# Tuning a minibinder against a DUF2589 protein

The target, a DUF2589 domain-containing protein from Cyanobacteriota: MSPNNKNLWGELPKNVEVRTPYLILKEQASILTQMTKGLLIGEVDRKPVLQNVFIARLRIRVPELNSYTYSVVDVQYPLKLYPLVIKDYTSSEQEIQCSSEQEFEVTLGKILSSDQVKRVISTLLAEIQSGDKVQEETF

The starting binder, 82 residues long: SEERQRELRNYLDIILESMEDAIEQYRAIKEKTGSEELMQGGENMFRFYEKEFEEVLAETEGAEEQLREAERLVREFEELKQ

Here is the predicted structure of the unmutated complex.
């Protein structure tokens, strides 16, 4: 910072201890990528959708299937983080409201470890094994 | 207010992008492998946002362009399911 410039912001927080829903999703995306050794890449996008409301989408990208992308959940959350809504695309039209970080993590864990998600992941991995020729054909 | 209505129309545009993403997800897997498990994911996503579009549209004024696009996407998805 230049000695001639006044910092009118004051002292900013040095360590942010609050984990946003976006960060929690990114942590899970990173874990999936590590567990599958990059065969399935977890990704999270975040967009503002209304005043002080965000949507964060957790997706699985499959490089060996021409970067096919499967959307797992959307999380719609306010600037104050909670309550939030999870849109679970691995089950038919289920929206779940979570009122806290703890409730969000428990609910997200139930979704990500569900039999439905396990079948999706297993199917994607199986398609990679059987799809060696598919990678030669670009969209 | 007009500001709220503008925000609602912008949200409709985001919903339309999500519906389009769901169609692309569905089409890609149908063309490559035909896996019904993976295709169901695309359909679930499309139906979630189709419902969301209708709910937001009910509170939105001046969204004729968004409505026309949603109707086009619904037709495209139904044809793709054939």
């Amino acid at each position: 910072m230049s000695p001639n410039n006044k910092n009118l912001w004051g002292e900013l927080p040095k360590n942010v201890e609050v984990r946003t829903p976006y960060l929690i999703l990114k942590e899970q995306a990173s874990i999936l990528t590590q567990m599958t050794k990059g065969l399935l890449i977890g990704e999270v996008d975040r967009k503002p959708v209304l005043q002080n409301v965000f949507i964060a989408r957790l997706r699985i990208r499959v490089p060996e299937l021409n970067s096919y992308t499967y959307s797992v959940v959307d999380v719609q959350y306010p600037l104050k983080l909670y309550p939030l809504v999870i849109k679970d695309y691995t089950s038919s039209e289920q929206e779940i409201q979570c009122s806290s970080e703890q409730e969000f993590e428990v609910t997200l864990g139930k979704i990500l470890s569900s039999d439905q998600v396990k079948r999706v992941i297993s199917t994607l991995l199986a398609e990679i094994q059987s799809g060696d020729k598919v990678q030669e054909e670009t969209f | 207010s007009e500001e709220r209505q503008r925000e609602l129309r912008n949200y409709l545009d985001i919903i339309l992008e999500s519906m389009e993403d769901a169609i692309e997800q569905y089409r890609a897997i149908k063309e490559k492998t035909g896996s019904e498990e993976l295709m169901q994911g695309g359909e679930n996503m499309f139906r979630f946002y189709e419902k969301e579009f209708e709910e937001v549209l009910a509170e939105t004024e001046g969204a004729e362009e968004q409505l026309r696009e949603a109707e086009r996407l619904v037709r495209e998805f139904e044809e793709l399911k054939q």

Two binder helices meet the site. Helix 1 runs past the target's V49, L50 and Y68–S71, forming salt bridges with its K47 and R57. Helix 2 meets the target helix bearing R119, T123 and L124, the strand residues D74 and K87, and the Y89–E95 loop.

All structures and binding outcomes here are computational estimates, and none has been measured. Each mutant is built from and compared with the reference, the best design so far.

## Mutant 1

Problem: Which direction does predicted binding move with F48H and Y49Q?

Solution: Sharply upward. On helix 2, H48 keeps F48's packing against target Y89 and E93, exchanging Q94 and E95 for K87. Q49 retains the hydrogen bonds to target D74 and Y89 but stops packing on Y89, which binder N44 now does. Smaller polar side chains may suit this charged patch, though neither mutation can be credited alone. Both enter the reference.

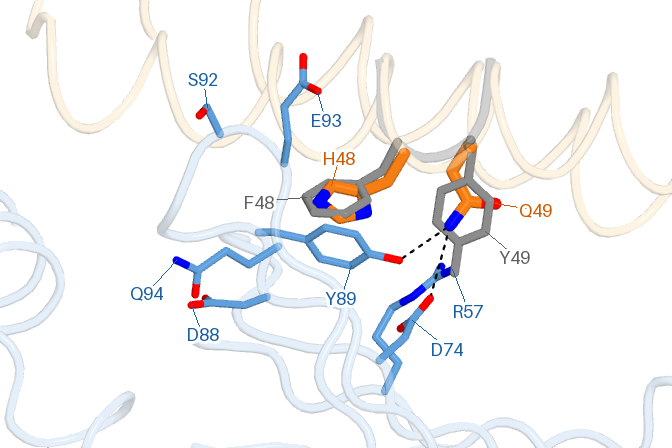
F48H and Y49Q near target D74, Y89 and E93, with old side chains gray, new ones orange and target residues blue. Dashes in these pictures mark polar contacts in a single prediction; a bond that most other predictions lack is treated as absent in the text.

## Mutant 2

Problem: What is Q49W likely to do to binding?

Solution: It is predicted to diminish it greatly. W49 still hydrogen-bonds to target D74 and Y89, and adds packing against I55, D74 and K87. The large ring may crowd these charged groups or shield them from water. Q49 stays.

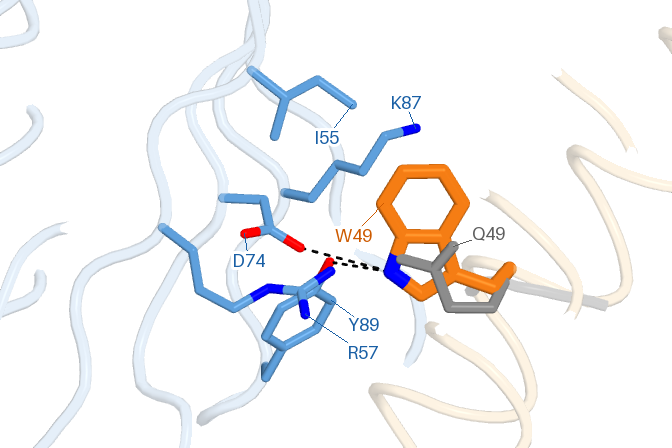
Q49W among target I55, D74, K87 and Y89.

## Mutant 3

Problem: What do Y11V and L38E do to binding?

Solution: They weaken predicted binding severely, leaving no reliable model of the complex. In the reference, Y11 on helix 1 covers target V49, L50 and I55, while L38 on helix 2 nestles against target Y70, V120, T123 and L124. Shortening the first or charging the second could spoil hydrophobic packing. Neither mutation is kept.

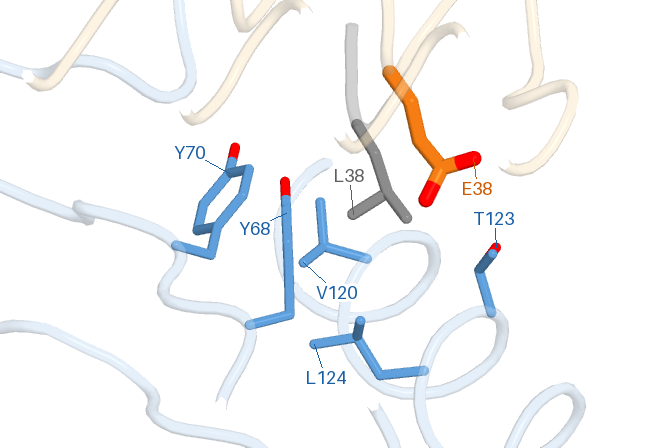
L38E, laid onto the reference pose, near target Y70, V120, T123 and L124.

## Mutant 4

Problem: Are Y11S and H48D likely to hurt the interaction?

Solution: Yes, the predicted harm is large, and the binder cannot be placed with confidence. Serine lacks Y11's broad packing surface, and aspartate puts a negative charge where H48 touches target E93. Either could be responsible, and the reference stands.

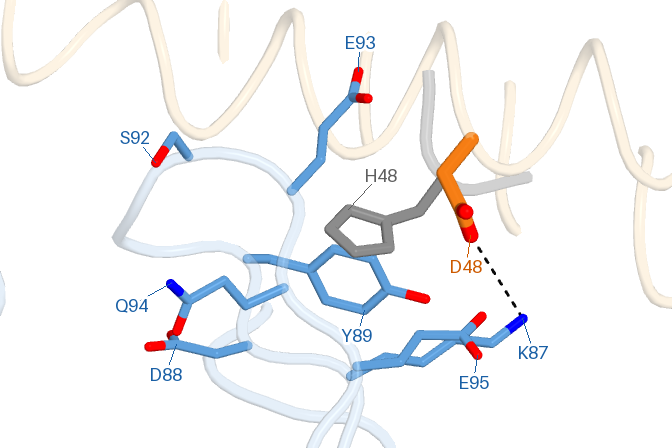
H48D near target K87, Y89, E93 and E95.

## Mutant 5

Problem: Does E37D weaken or strengthen association with the target?

Solution: It strengthens the predicted association. Both acids pack against target R119 from helix 2 and form a salt bridge with it, so the contacts do not explain the gain. The shorter aspartate may give up less freedom in making that pair. D37 joins the reference.

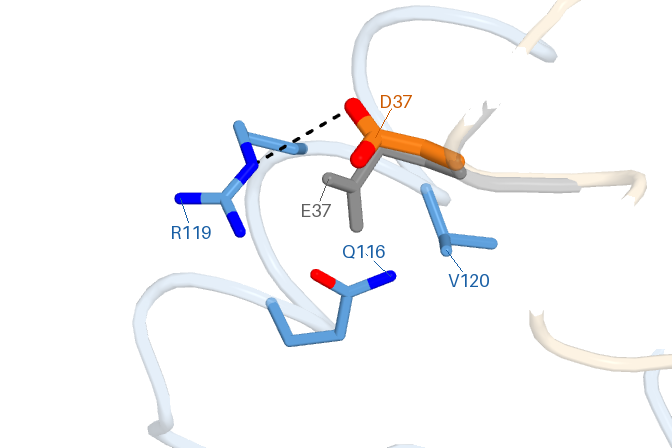
E37D beside target Q116, R119 and V120.

## Mutant 6

Problem: Which way does predicted binding move with Y11F and E52L?

Solution: Downward. F11 preserves the packing against target V49, L50 and I55 but lacks the hydroxyl for a hydrogen bond to Q76. On helix 2, L52 only grazes target K87, where E52 forms a salt bridge. Either polar loss may matter, and neither mutation is kept.

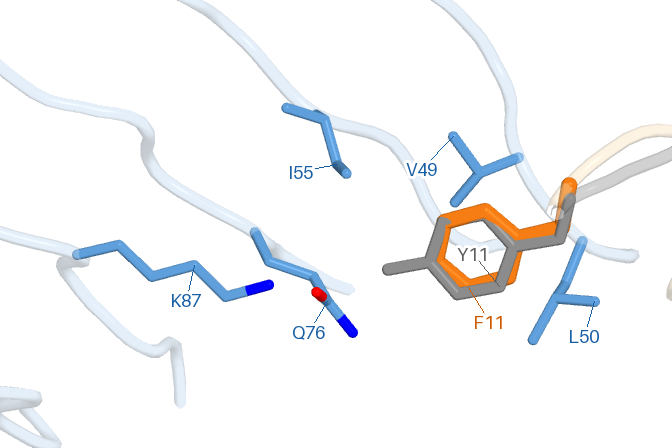
Y11F near target V49, L50, I55 and Q76.

## Mutant 7

Problem: What is L8K likely to do to binding?

Solution: It is expected to diminish it. Leucine and lysine alike only brush target L50 from helix 1. Farther off, binder H48 loses its packing against target K87 and E93, but the contacts offer no clear cause. L8 stays.

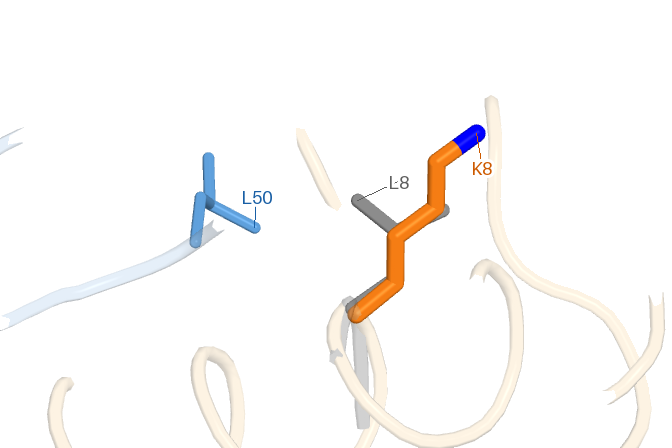
L8K beside target L50.

## Mutant 8

Problem: What does Q25Y do to binding?

Solution: It greatly weakens predicted binding, and no dependable pose emerges. Q25, on helix 1, lies against target Y68 and Y70 and hydrogen-bonds to the backbone of S71. A bulky, rigid ring probably cannot reproduce the amide's fit. Q25 stays.

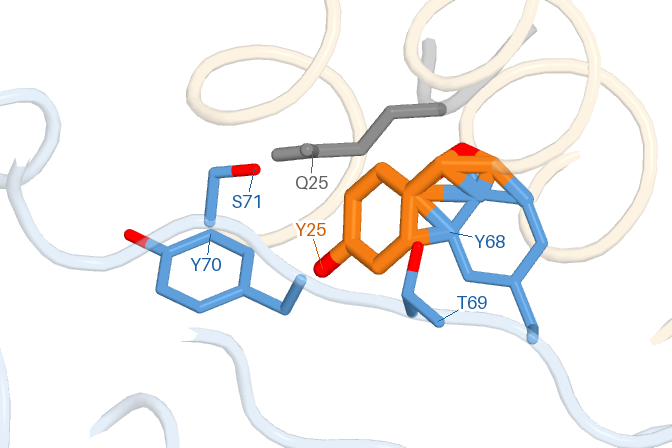
Q25Y against target Y68, T69, Y70 and S71.

## Mutant 9

Problem: Is Y11Q likely to hurt the interaction?

Solution: Yes, severely in the prediction, and the binder's placement becomes uncertain. Glutamine can form hydrogen bonds, as Y11 does with target Q76, but offers no ring to V49, L50 and I55. This single mutation suggests that the ring's packing matters. Y11 stays.

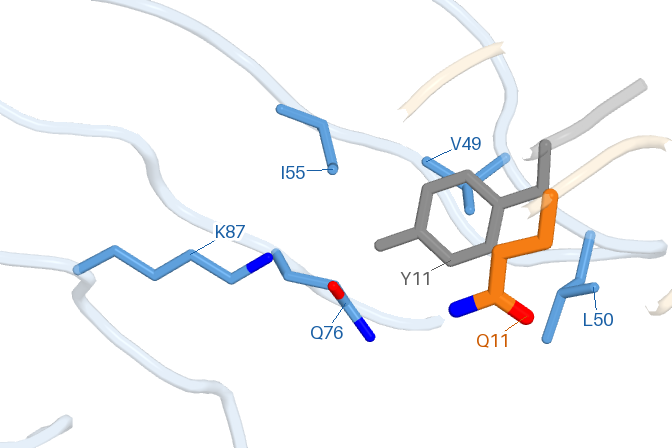
Y11Q near target V49, L50, I55 and Q76.

## Mutant 10

Problem: Does E7A weaken or strengthen the association?

Solution: It weakens the computed association greatly. E7, on helix 1, only skims target L50 and Q51, whereas A7 packs against L50. Binder H48 also loses its packing against target K87. These small shifts do not explain so large a drop. E7 stays.

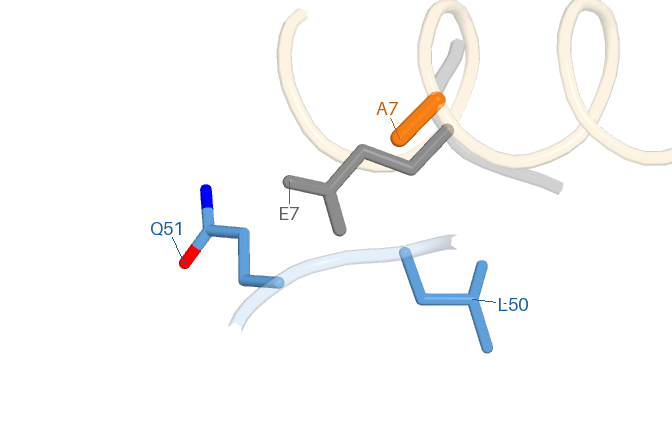
E7A beside target L50 and Q51.

## Mutant 11

Problem: Which direction does predicted binding move with E7H and E52W?

Solution: Steeply downward, with no trustworthy pose. Tryptophan replaces the salt-bridge partner of target K87 with uncharged bulk, while histidine alters the fringe near target L50 and Q51. Their effects cannot be separated, and neither is kept.

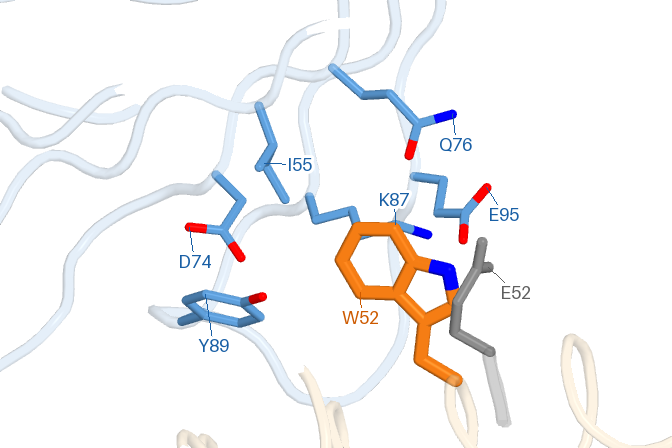
E52W near target D74, K87 and E95.

## Mutant 12

Problem: What are Y11D and Q25E likely to do to binding?

Solution: They are predicted to diminish it drastically, leaving the pose unresolved. Aspartate puts a charge where Y11 covers the target's hydrophobic V49, L50 and I55. Glutamate keeps Q25's shape but loses its hydrogen-bond donor, which may matter at the backbone of target S71. The reference stands.

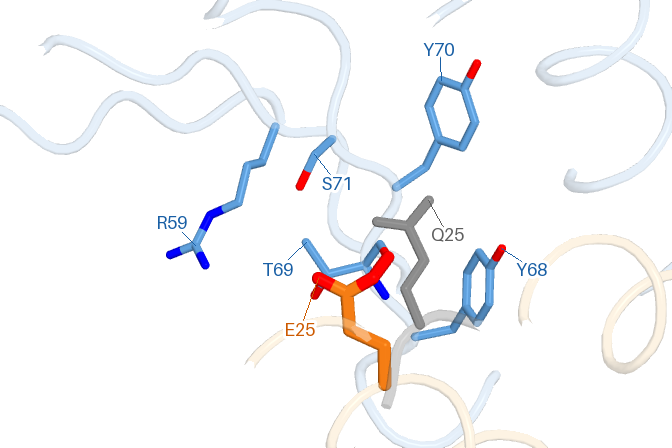
Q25E near target Y68, Y70 and S71.

## Mutant 13

Problem: What does I29A do to binding?

Solution: It strengthens predicted binding. A29, on helix 1, still touches target Y68, which gains a backbone hydrogen bond with binder Q25 and packing from binder L38. The smaller side chain may let both helices settle around Y68. The gain comes even though binder H48 loses packing against target K87 and E93. A29 joins the reference.

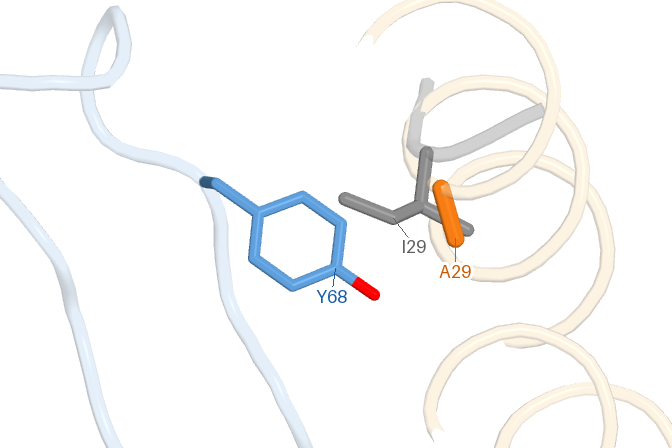
I29A beside target Y68.

## Mutant 14

Problem: Is E7M likely to hurt the interaction?

Solution: No, the predicted interaction stays about the same. Methionine packs against target L50 and Q51, which glutamate hardly reaches, but extra contact at this edge brings no evident benefit. E7 stays.

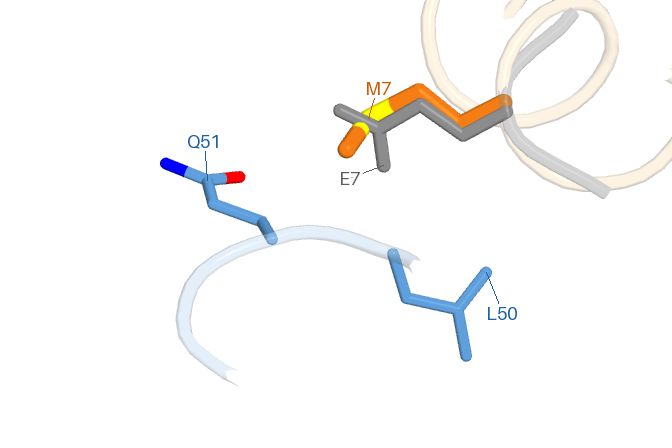
E7M beside target L50 and Q51.

## Mutant 15

Problem: Does R4Y weaken or strengthen the association?

Solution: Neither, to any notable degree, in the prediction. At this early helix 1 position, neither side chain makes lasting contact with the target, which probably explains the indifference. R4 stays.

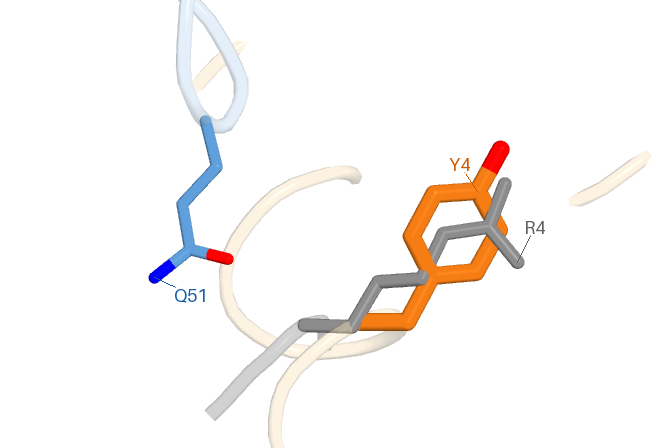
R4Y shown with target Q51.

## Mutant 16

Problem: Which way does predicted binding move with E7L and A28I?

Solution: It stays roughly flat. L7 turns a glancing touch on target L50 into packing. Farther along helix 1, I28 contacts target Y68 as A28 does, while binder A29 loses that contact. The larger side chain may simply redistribute the packing. Neither mutation is kept.

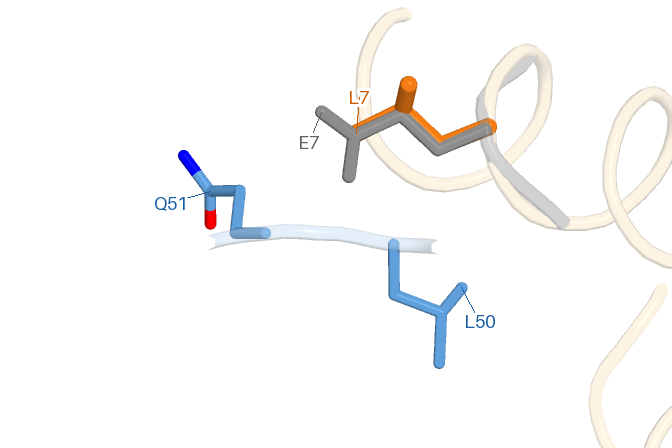
E7L beside target L50 and Q51.

## Mutant 17

Problem: What are D37W and M45E likely to do to binding?

Solution: They are expected to diminish it greatly, and no convincing complex emerges. Tryptophan removes the acid that pairs with target R119 and, in this reference, hydrogen-bonds to Q116. Also on helix 2, glutamate introduces charge where M45 rests against target S71 and Y89. Either could be costly, and the reference stands.

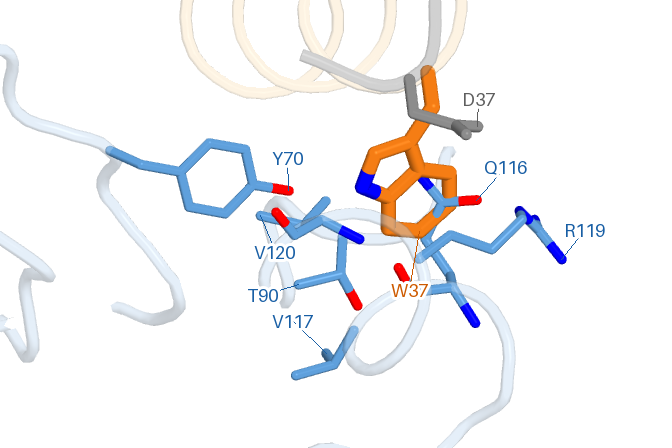
D37W, laid onto the reference pose, near target Q116, R119 and V120.

## What this target wants

The best design overall is mutant 13, which carries I29A, E37D, F48H and Y49Q: SEERQRELRNYLDIILESMEDAIEQYRAAKEKTGSEDLMQGGENMFRHQEKEFEEVLAETEGAEEQLREAERLVREFEELKQ

It is predicted to bind far better than the starting design, and its interface is modelled with confidence.

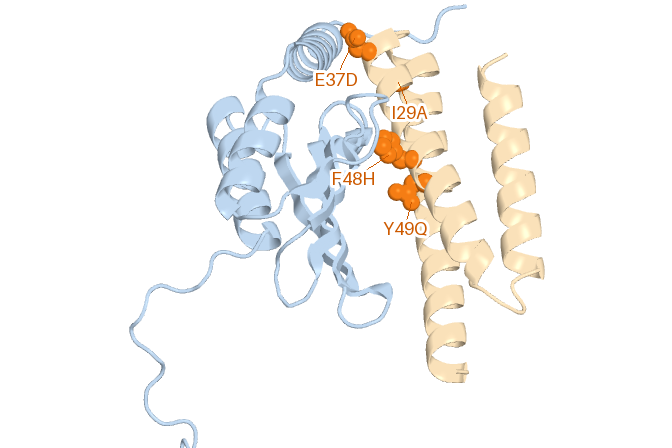
The final complex, with the target pale blue, the binder pale orange and side chains that differ from the start as orange spheres.

On binder helix 1, the predictions favor tyrosine at 11 over the target's V49, L50 and I55, glutamine at 25 against its S71 backbone, and a small alanine at 29 beside its Y68. Binder E17 and D21 pair with target K47 and R57, although no mutant tests them.

On helix 2, they favor a short acid at 37 facing target R119, and the compact polar pair H48 and Q49 around target Y89. Hydrophobic L38 and M45 and acidic E52 also look worth keeping, though each is mutated only alongside another position.

The predictions disfavor large rings at binder positions 25 and 49, loss of the ring at 11, alanine at 7 and lysine at 8. Added packing alone, as with methionine at 7, is not enough to improve predicted binding.